Editing a minibinder against a GFA family protein

The target was a GFA family protein from an unclassified Leisingera.

Target sequence: MRGRCLCGSVTFDVDLPVLSTVNCHCESCRRQCSAPMTTYFGVEDGQWRWTGEQPKLFCSSVDVERTFCGNCGSPMSFRSQTMSGTMHFYVAALEDPEAFAPTLHVAHEEKLCWLNSDDGLPKRTGPEYL

Starting binder: QKTRREVLREMLALYEAQYDKNLREGTGTPGEIRVLARKIRRARAVLKALAGKEIEFMDLLYVAQ

Structure prediction before any mutation:
């Protein structure tokens, strides 16, 4: 499966199978992508590679790296070093963005109130909101 | 191999150490400090709410974001 930024300078390839694909309502992903909600899937290290120009990297915290195209700014991925060998790519960056449909909503307590998420998928919140 | 609970405790310790370092040295943007504080709050909340229960991969991801 291949993906690219808006301008095509940064490209990537991923091997199947992918881990969970989720709709994320968290503030960090919303700010990274300037979007009301984001969709991403996980892959293990060894299943993914950059195939064009290297993206630029922003360490948003001590443990989280976020990537974006240095030419067009397109957000591409994020990973946590504490999540032991996993990378997450944004579905919107895939050449075929319908390939990996989300199966649940996460960080649902942070959903913007005007966004409709009534799609029958499970909704996961932080345990302190249960 | 580490359990997910052990990983979560290590995450909490990492965030607390970085938060204290930032305050002590006067480093980090307000946004970066706010993110660390949120991760600490979430890590503590998950450890408390899921005491004696299984911690899932998505719980770790929730804390990390």
């Amino acid at each position: 499966m291949r993906g690219r930024c808006l301008c095509g300078s940064v490209t990537f390839d991923v091997d199947l199978p992918v881990l969970s694909t989720v709709n994320c309502h968290c503030e960090s992903c919303r700010r990274q992508c300037s979007a009301p909600m984001t969709t991403y899937f996980g892959v293990e290290d060894g299943q993914w590679r950059w195939t064009g120009e290297q993206p630029k990297l922003f360490c948003s915290s001590v443990d989280v790296e976020r990537t974006f195209c240095g030419n067009c700014g397109s957000p591409m991925s994020f990973r946590s070093q504490t999540m032991s060998g996993t990378m997450h790519f944004y579905v919107a960056a895939l050449e075929d963005p319908e390939a990996f449909a989300p199966t649940l909503h996460v960080a649902h307590e942070e959903k913007l109130c005007w966004l409709n998420s009534d799609d029958g998928l499970p909704k996961r919140t932080g345990p302190e909101y249960l | 191999q580490k359990t997910r609970r052990e990983v979560l405790r290590e995450m909490l310790a990492l965030y607390e150490a970085q938060y204290d370092k930032n305050l002590r040295e006067g480093t980090g943007t307000p946004g970066e400090i706010r993110v660390l504080a949120r991760k600490i709050r979430r890590a503590r909340a998950v450890l408390k709410a899921l005491a004696g229960k299984e911690i899932e991969f998505m719980d770790l991801l929730y804390v990390a974001q």

All structures and binding outcomes here were predicted by computer, and none was measured.

Trial 1 made p.Leu60Lys in the binder's third helix, where leucine lay against target Met83. With this edit, predicted affinity fell sharply, and the starting design remained the current lead. No reliable bound structure emerged, perhaps because a charged side chain suited the nonpolar methionine poorly.

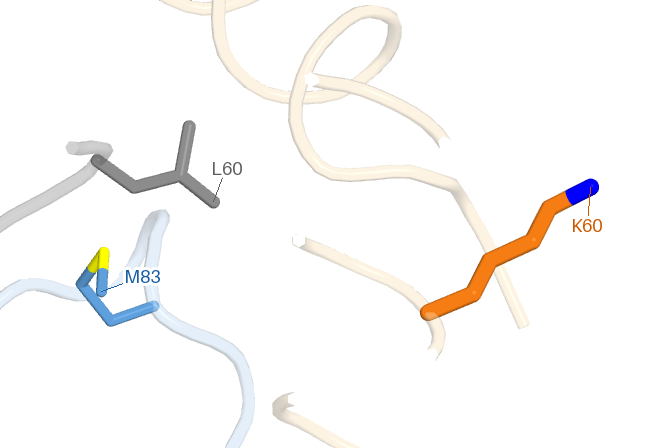
p.Leu60Lys laid onto the earlier pose beside target Met83, with the old side chain gray, the new one orange and target residues blue. Throughout, dashed lines are the polar contacts of just the one model drawn; some don't hold up in repeat predictions, and the text doesn't count them.

Trial 2 made p.Lys39Arg in the second helix, where lysine hydrogen-bonded to target Ser61 and formed a salt bridge with target Asp63. If tested, this variant would be expected to finish far behind the current lead. It could not be placed with confidence. Since arginine kept the charge, its larger, flatter tip may have been the difficulty.

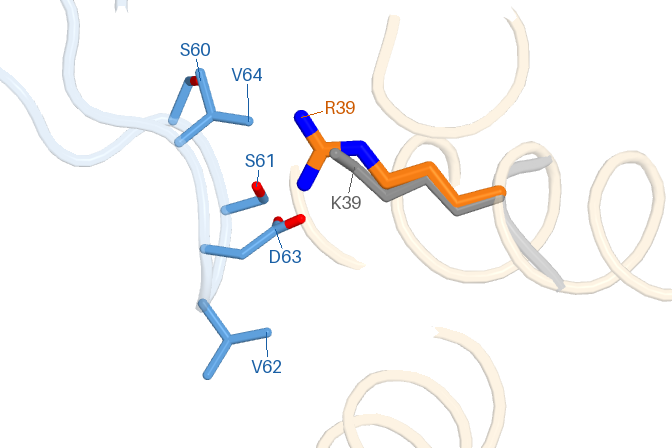
p.Lys39Arg laid onto the earlier pose near target Ser61 and Asp63.

Trial 3 made p.Val35Thr at a second-helix position with no consistent target contact. Predicted affinity was retained, but the edit was not kept. Threonine, similar in shape to valine, only grazed target Ser61.

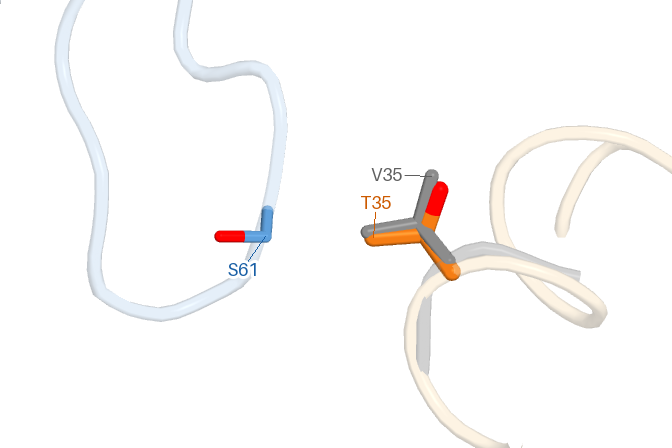
p.Val35Thr beside target Ser61.

Trial 4 made p.Gln18Phe in the first helix, where glutamine brushed target Val62. The variant was predicted to rank alongside the current lead and was set aside. The ring settled against that valine, so an added hydrophobic contact did not guarantee a gain.

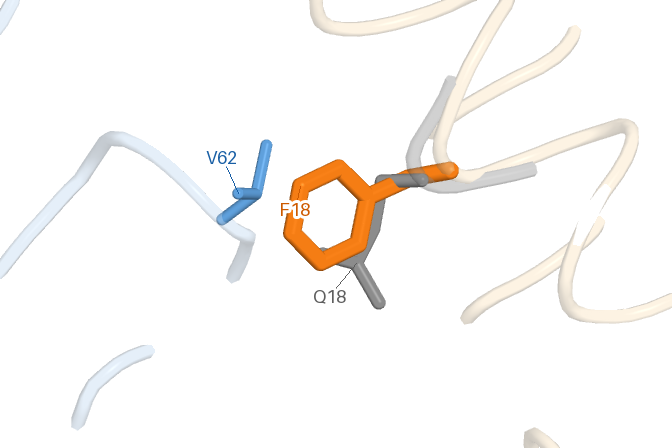
p.Gln18Phe beside target Val62.

Trial 5 made p.Met58Gly in the third helix, where methionine rested against target Arg124. With glycine there, computed affinity fell. The contact disappeared, and glycine's flexibility may also have loosened the helix.

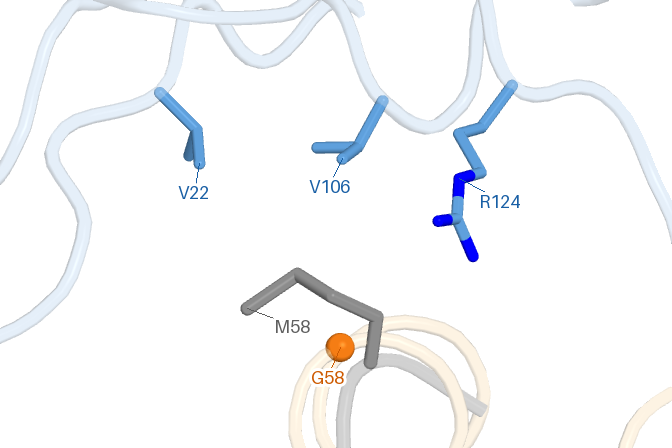
p.Met58Gly with target Val22, Val106 and Arg124.

Trial 6 combined p.Leu36Phe + p.Tyr62Phe. The second-helix leucine had no regular partner, while the third-helix tyrosine hydrogen-bonded to target Glu109 and Glu128 and lay along target Gly126, Pro127 and Glu128. In a test, the pair would be expected to trail the current lead by a wide margin. No dependable complex was obtained. Losing the tyrosine hydroxyl was a plausible cause, but added bulk at binder position 36 could not be excluded.

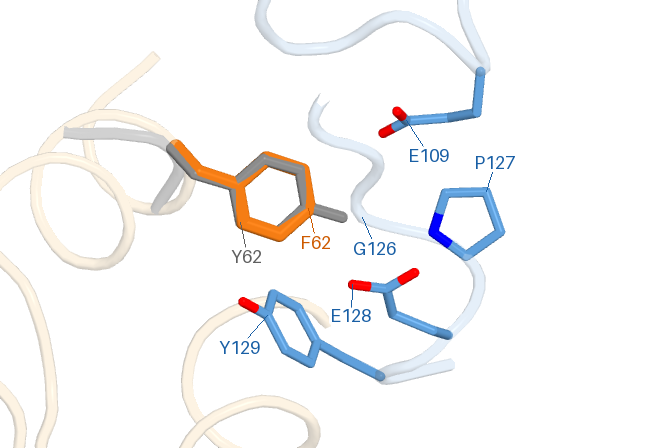
p.Tyr62Phe with target Glu109, Pro127 and Glu128.

Trial 7 combined p.Ala45Val + p.Phe57Trp. The second-helix alanine touched target Glu128, and the third-helix phenylalanine sat against target Met83, Thr86 and His88. Predicted affinity was greatly diminished. The binder's placement became uncertain, and either larger side chain might have crowded the interface.

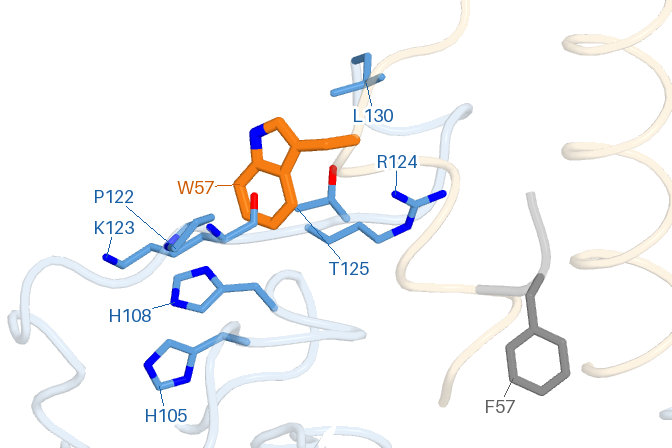
p.Phe57Trp laid onto the earlier pose, with target His105, His108 and Arg124.

Trial 8 made p.Met11Phe in the first helix, where methionine touched target Thr82. This variant was predicted to rank above the starting design and became the current lead. Phenylalanine reached target Asp63 and Gln81 as well as Thr82, which binder Val7 now also touched. The broad, rigid ring probably fitted between these target loops well enough to offset losses elsewhere: binder Leu14 left target Val62, binder Lys39 lost its hydrogen bond to target Ser61, and binder Arg41 lost its salt bridge to target Glu128.

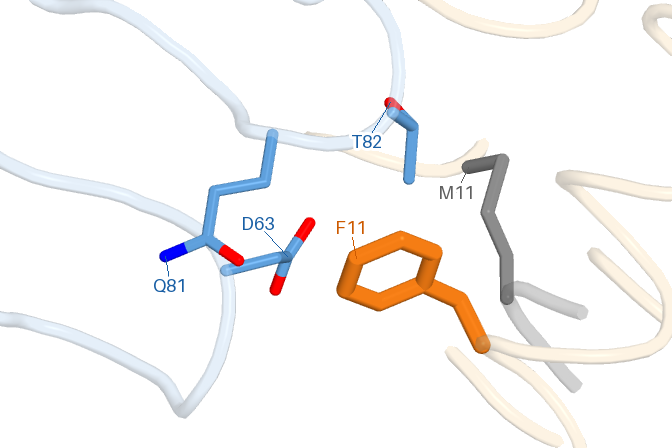
p.Met11Phe with target Asp63, Gln81 and Thr82.

Trial 9 combined p.Glu56Arg + p.Leu61Phe. The loop glutamate formed a salt bridge with target Arg124, and the third-helix leucine nestled among target Tyr40, Phe78 and Met83. With both edits, modelled affinity fell. The ring additionally reached target Val22, Cys24, His88 and Val106, but the new arginine put positive charge beside target Arg124, which also lost contact with binder Met58. Repulsion may have outweighed the extra packing, or the ring may have been too large.

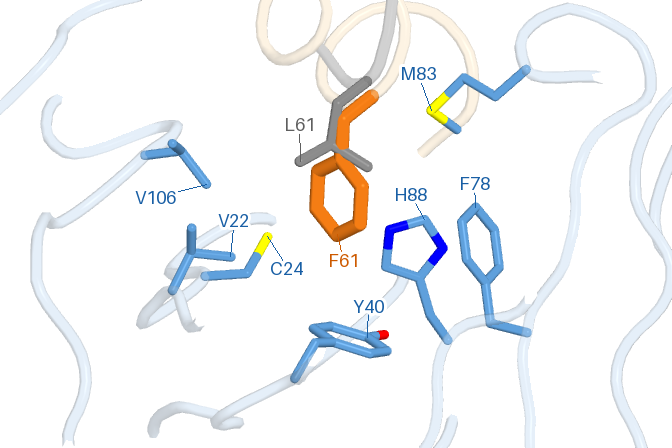
p.Leu61Phe with target Tyr40, Phe78, Met83 and His88.

Trial 10 made p.Asn22Asp at a first-helix position without a lasting target contact. If tested, it would be expected to come out level with the current lead, and it was not adopted. Aspartate found no partner either, which probably explained the indifference.

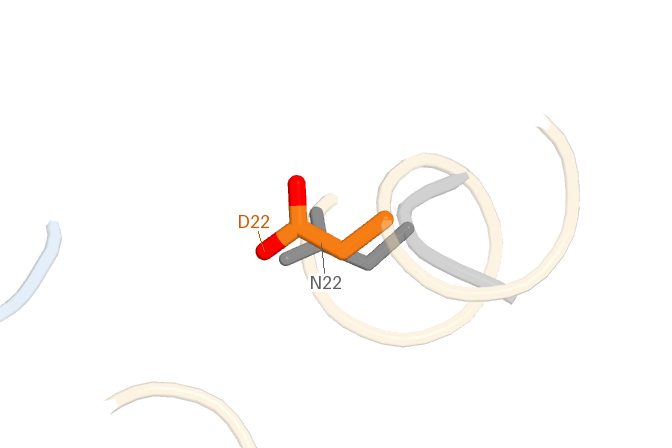
p.Asn22Asp, with no target residue near enough to draw.

Trial 11 combined p.Tyr15His + p.Lys39Gln. The first-helix tyrosine lay against target Val62 and Asp63 and hydrogen-bonded to that aspartate, which was also the lysine's salt-bridge partner. Predicted affinity was diminished. Histidine kept the packing and glutamine hydrogen-bonded to target Ser61, but both polar links to target Asp63 were gone, a likely cost. Nearby packing also shifted, with binder Phe11 leaving target Gln81 and binder Leu60 moving from target Met83 to Thr82.

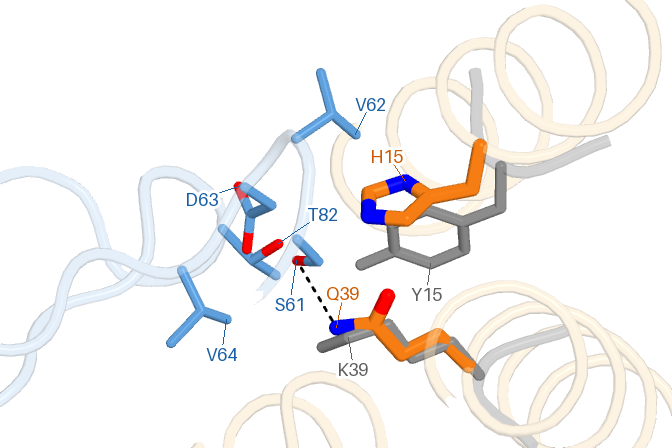
p.Tyr15His + p.Lys39Gln with target Ser61, Val62 and Asp63.

Trial 12 combined p.Tyr15Gln + p.Arg38Gln, replacing the same tyrosine and a second-helix arginine that formed a salt bridge with target Glu27 and a hydrogen bond with target Ser28. The variant was predicted to rank far below the current lead. It yielded no trustworthy binding arrangement, and the missing ring, the missing charge or both could have been responsible.

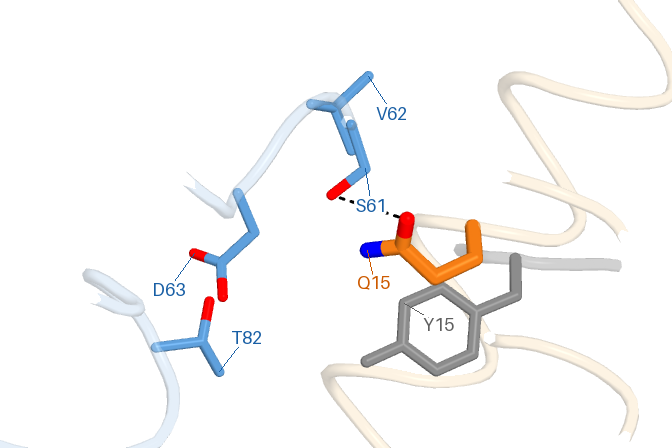
p.Tyr15Gln with target Val62 and Asp63.

Trial 13 combined p.Arg42Lys + p.Leu50Lys in the second helix. The arginine formed a salt bridge with target Glu110, and the leucine had no stable target contact. With these edits, predicted affinity rose, and both joined p.Met11Phe in the current lead. Binder Lys42 preserved the salt bridge, while binder Lys50 sat near the similarly charged target Arg124. These contacts did not explain the gain, and neither edit could be credited alone.

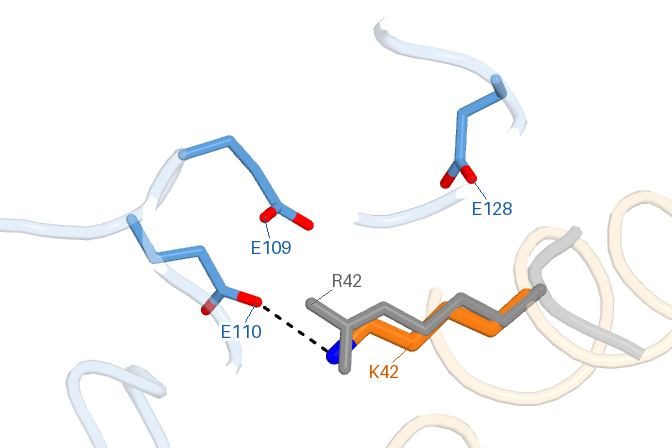
p.Arg42Lys with target Glu109, Glu110 and Glu128.

Trial 14 made p.Arg38Tyr, replacing the arginine that engaged target Glu27 and Ser28. In a test, this variant would be expected to fall far short of the current lead. Tyrosine instead leaned on target Glu110 and hydrogen-bonded to it, while binder Lys42 lost its salt bridge there. The neutral ring thus seemed both to forfeit a charge pairing and to disturb a neighbour's.

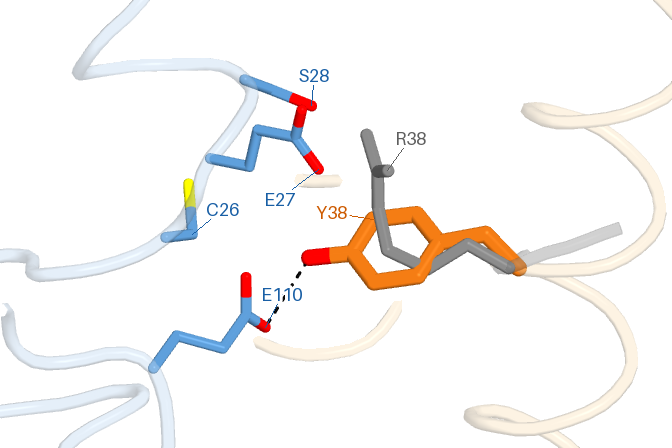
p.Arg38Tyr with target Glu27, Ser28 and Glu110.

Trial 15 combined p.Met58Glu + p.Leu61Met. The methionine lay against target Arg124, and the leucine against target Tyr40, Phe78, Met83 and His88. Computed affinity was much reduced. Binder Met61 kept the same partners, whereas binder Glu58 only skimmed target Leu104 and did not pair with the arginine. Lost packing at position 58 would agree with trial 5, although a more flexible side chain at 61 might also have contributed.

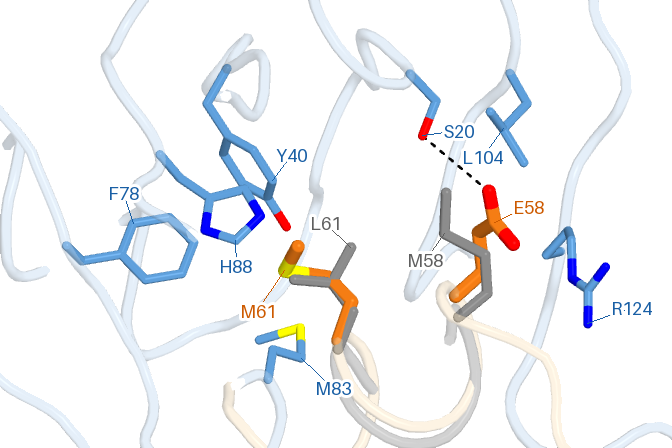
p.Met58Glu + p.Leu61Met with target Tyr40, Phe78, Leu104 and Arg124.

Trial 16 made p.Tyr62His, where tyrosine hydrogen-bonded to target Glu109 and Glu128 and rested on target Gly126 and Pro127. The variant was predicted to rank alongside the current lead and was not carried forward. Histidine kept the contact with target Gly126 and the bond to Glu128, suggesting that a smaller polar ring could suffice. Changes elsewhere, including a new salt bridge from binder Arg34 to target Glu27, may also have compensated.

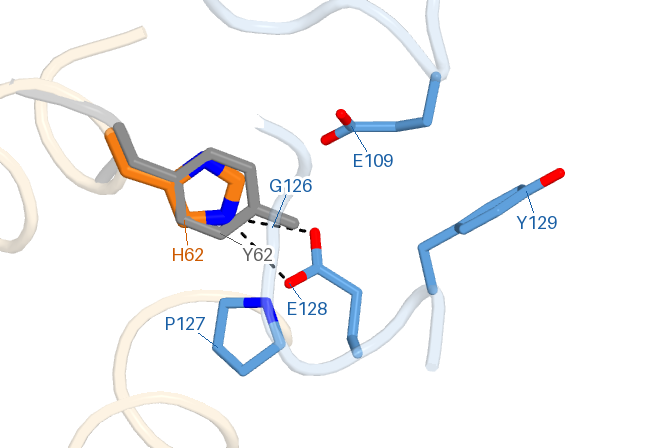
p.Tyr62His with target Glu109, Gly126 and Glu128.

Trial 17 made p.Tyr62Asn at the same tyrosine. With asparagine introduced, predicted affinity fell. The hydrogen bond to target Glu128 survived, but the packing on the target loop did not, and binder Glu56 lost its salt bridge to target Arg124. Together with trials 6 and 16, this suggested that the position needed both a ring and a hydrogen-bond donor.

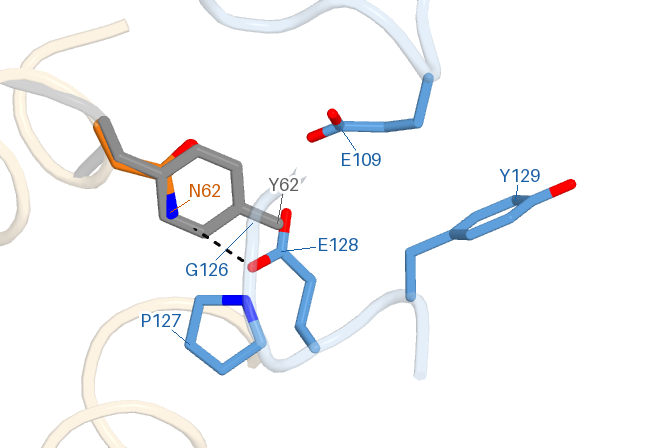
p.Tyr62Asn with target Gly126, Pro127 and Glu128.

Trial 18 combined p.Lys39Asn + p.Glu56Tyr, replacing the salt-bridge partners of target Asp63 and Arg124, respectively. If tested, the pair would be expected to come out far behind the current lead. Asparagine scarcely reached target Ser61 and tyrosine found no consistent partner, so the lost charge pairings were the likely cause, in unknown shares.

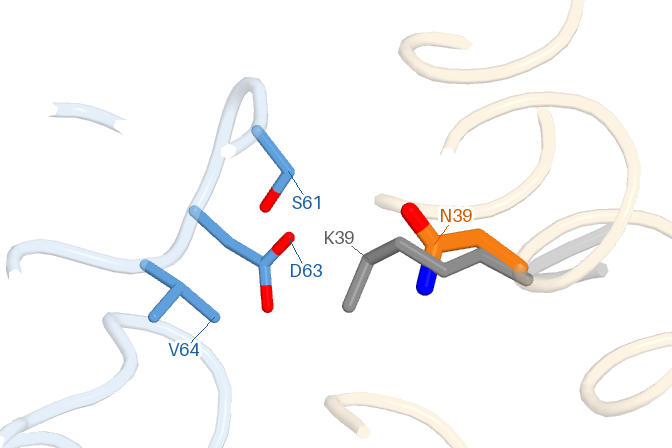
p.Lys39Asn with target Ser61, Asp63 and Val64.

The best design overall carried p.Met11Phe + p.Arg42Lys + p.Leu50Lys. It was predicted to bind far better than the starting design, with a confidently modelled interface.

Final binder: QKTRREVLREFLALYEAQYDKNLREGTGTPGEIRVLARKIRKARAVLKAKAGKEIEFMDLLYVAQ

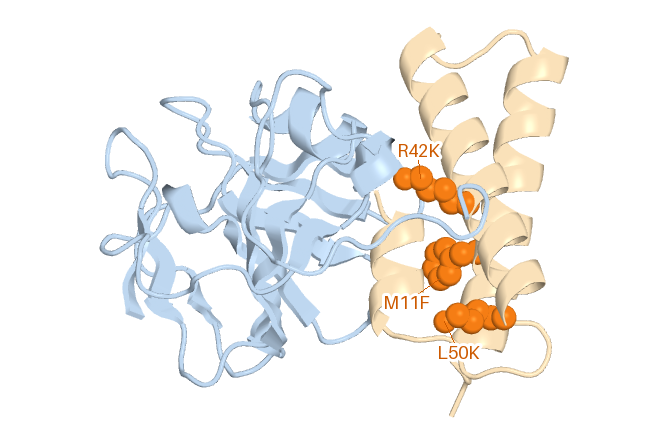
The whole final complex, with the target pale blue, the binder pale orange and the side chains changed from the start as orange spheres.

The predictions favored a binder with nonpolar Phe57, Leu60 and Leu61 over the target surface around Tyr40, Phe78 and Met83, and with Met58 against target Arg124. They also favored aromatic rings on the target's loops: binder Phe11 by target Gln81 and Thr82, binder Tyr15 at target Asp63, and tyrosine or histidine at binder position 62, bonding to target Glu128. Complementary charges completed the interface, with binder Arg38 facing target Glu27, binder Lys39 facing target Asp63, binder Lys42 facing target Glu110, and binder Glu56 and Asp59 facing target Arg124.

Among single edits, the predictions argued against lysine at binder position 60, glycine at 58, tyrosine at 38, asparagine at 62 and even the conservative arginine at 39. Paired edits suggested, less firmly, that a binder should keep its salt bridges to target Asp63 and Arg124 and avoid larger side chains at positions 45, 57 and 61.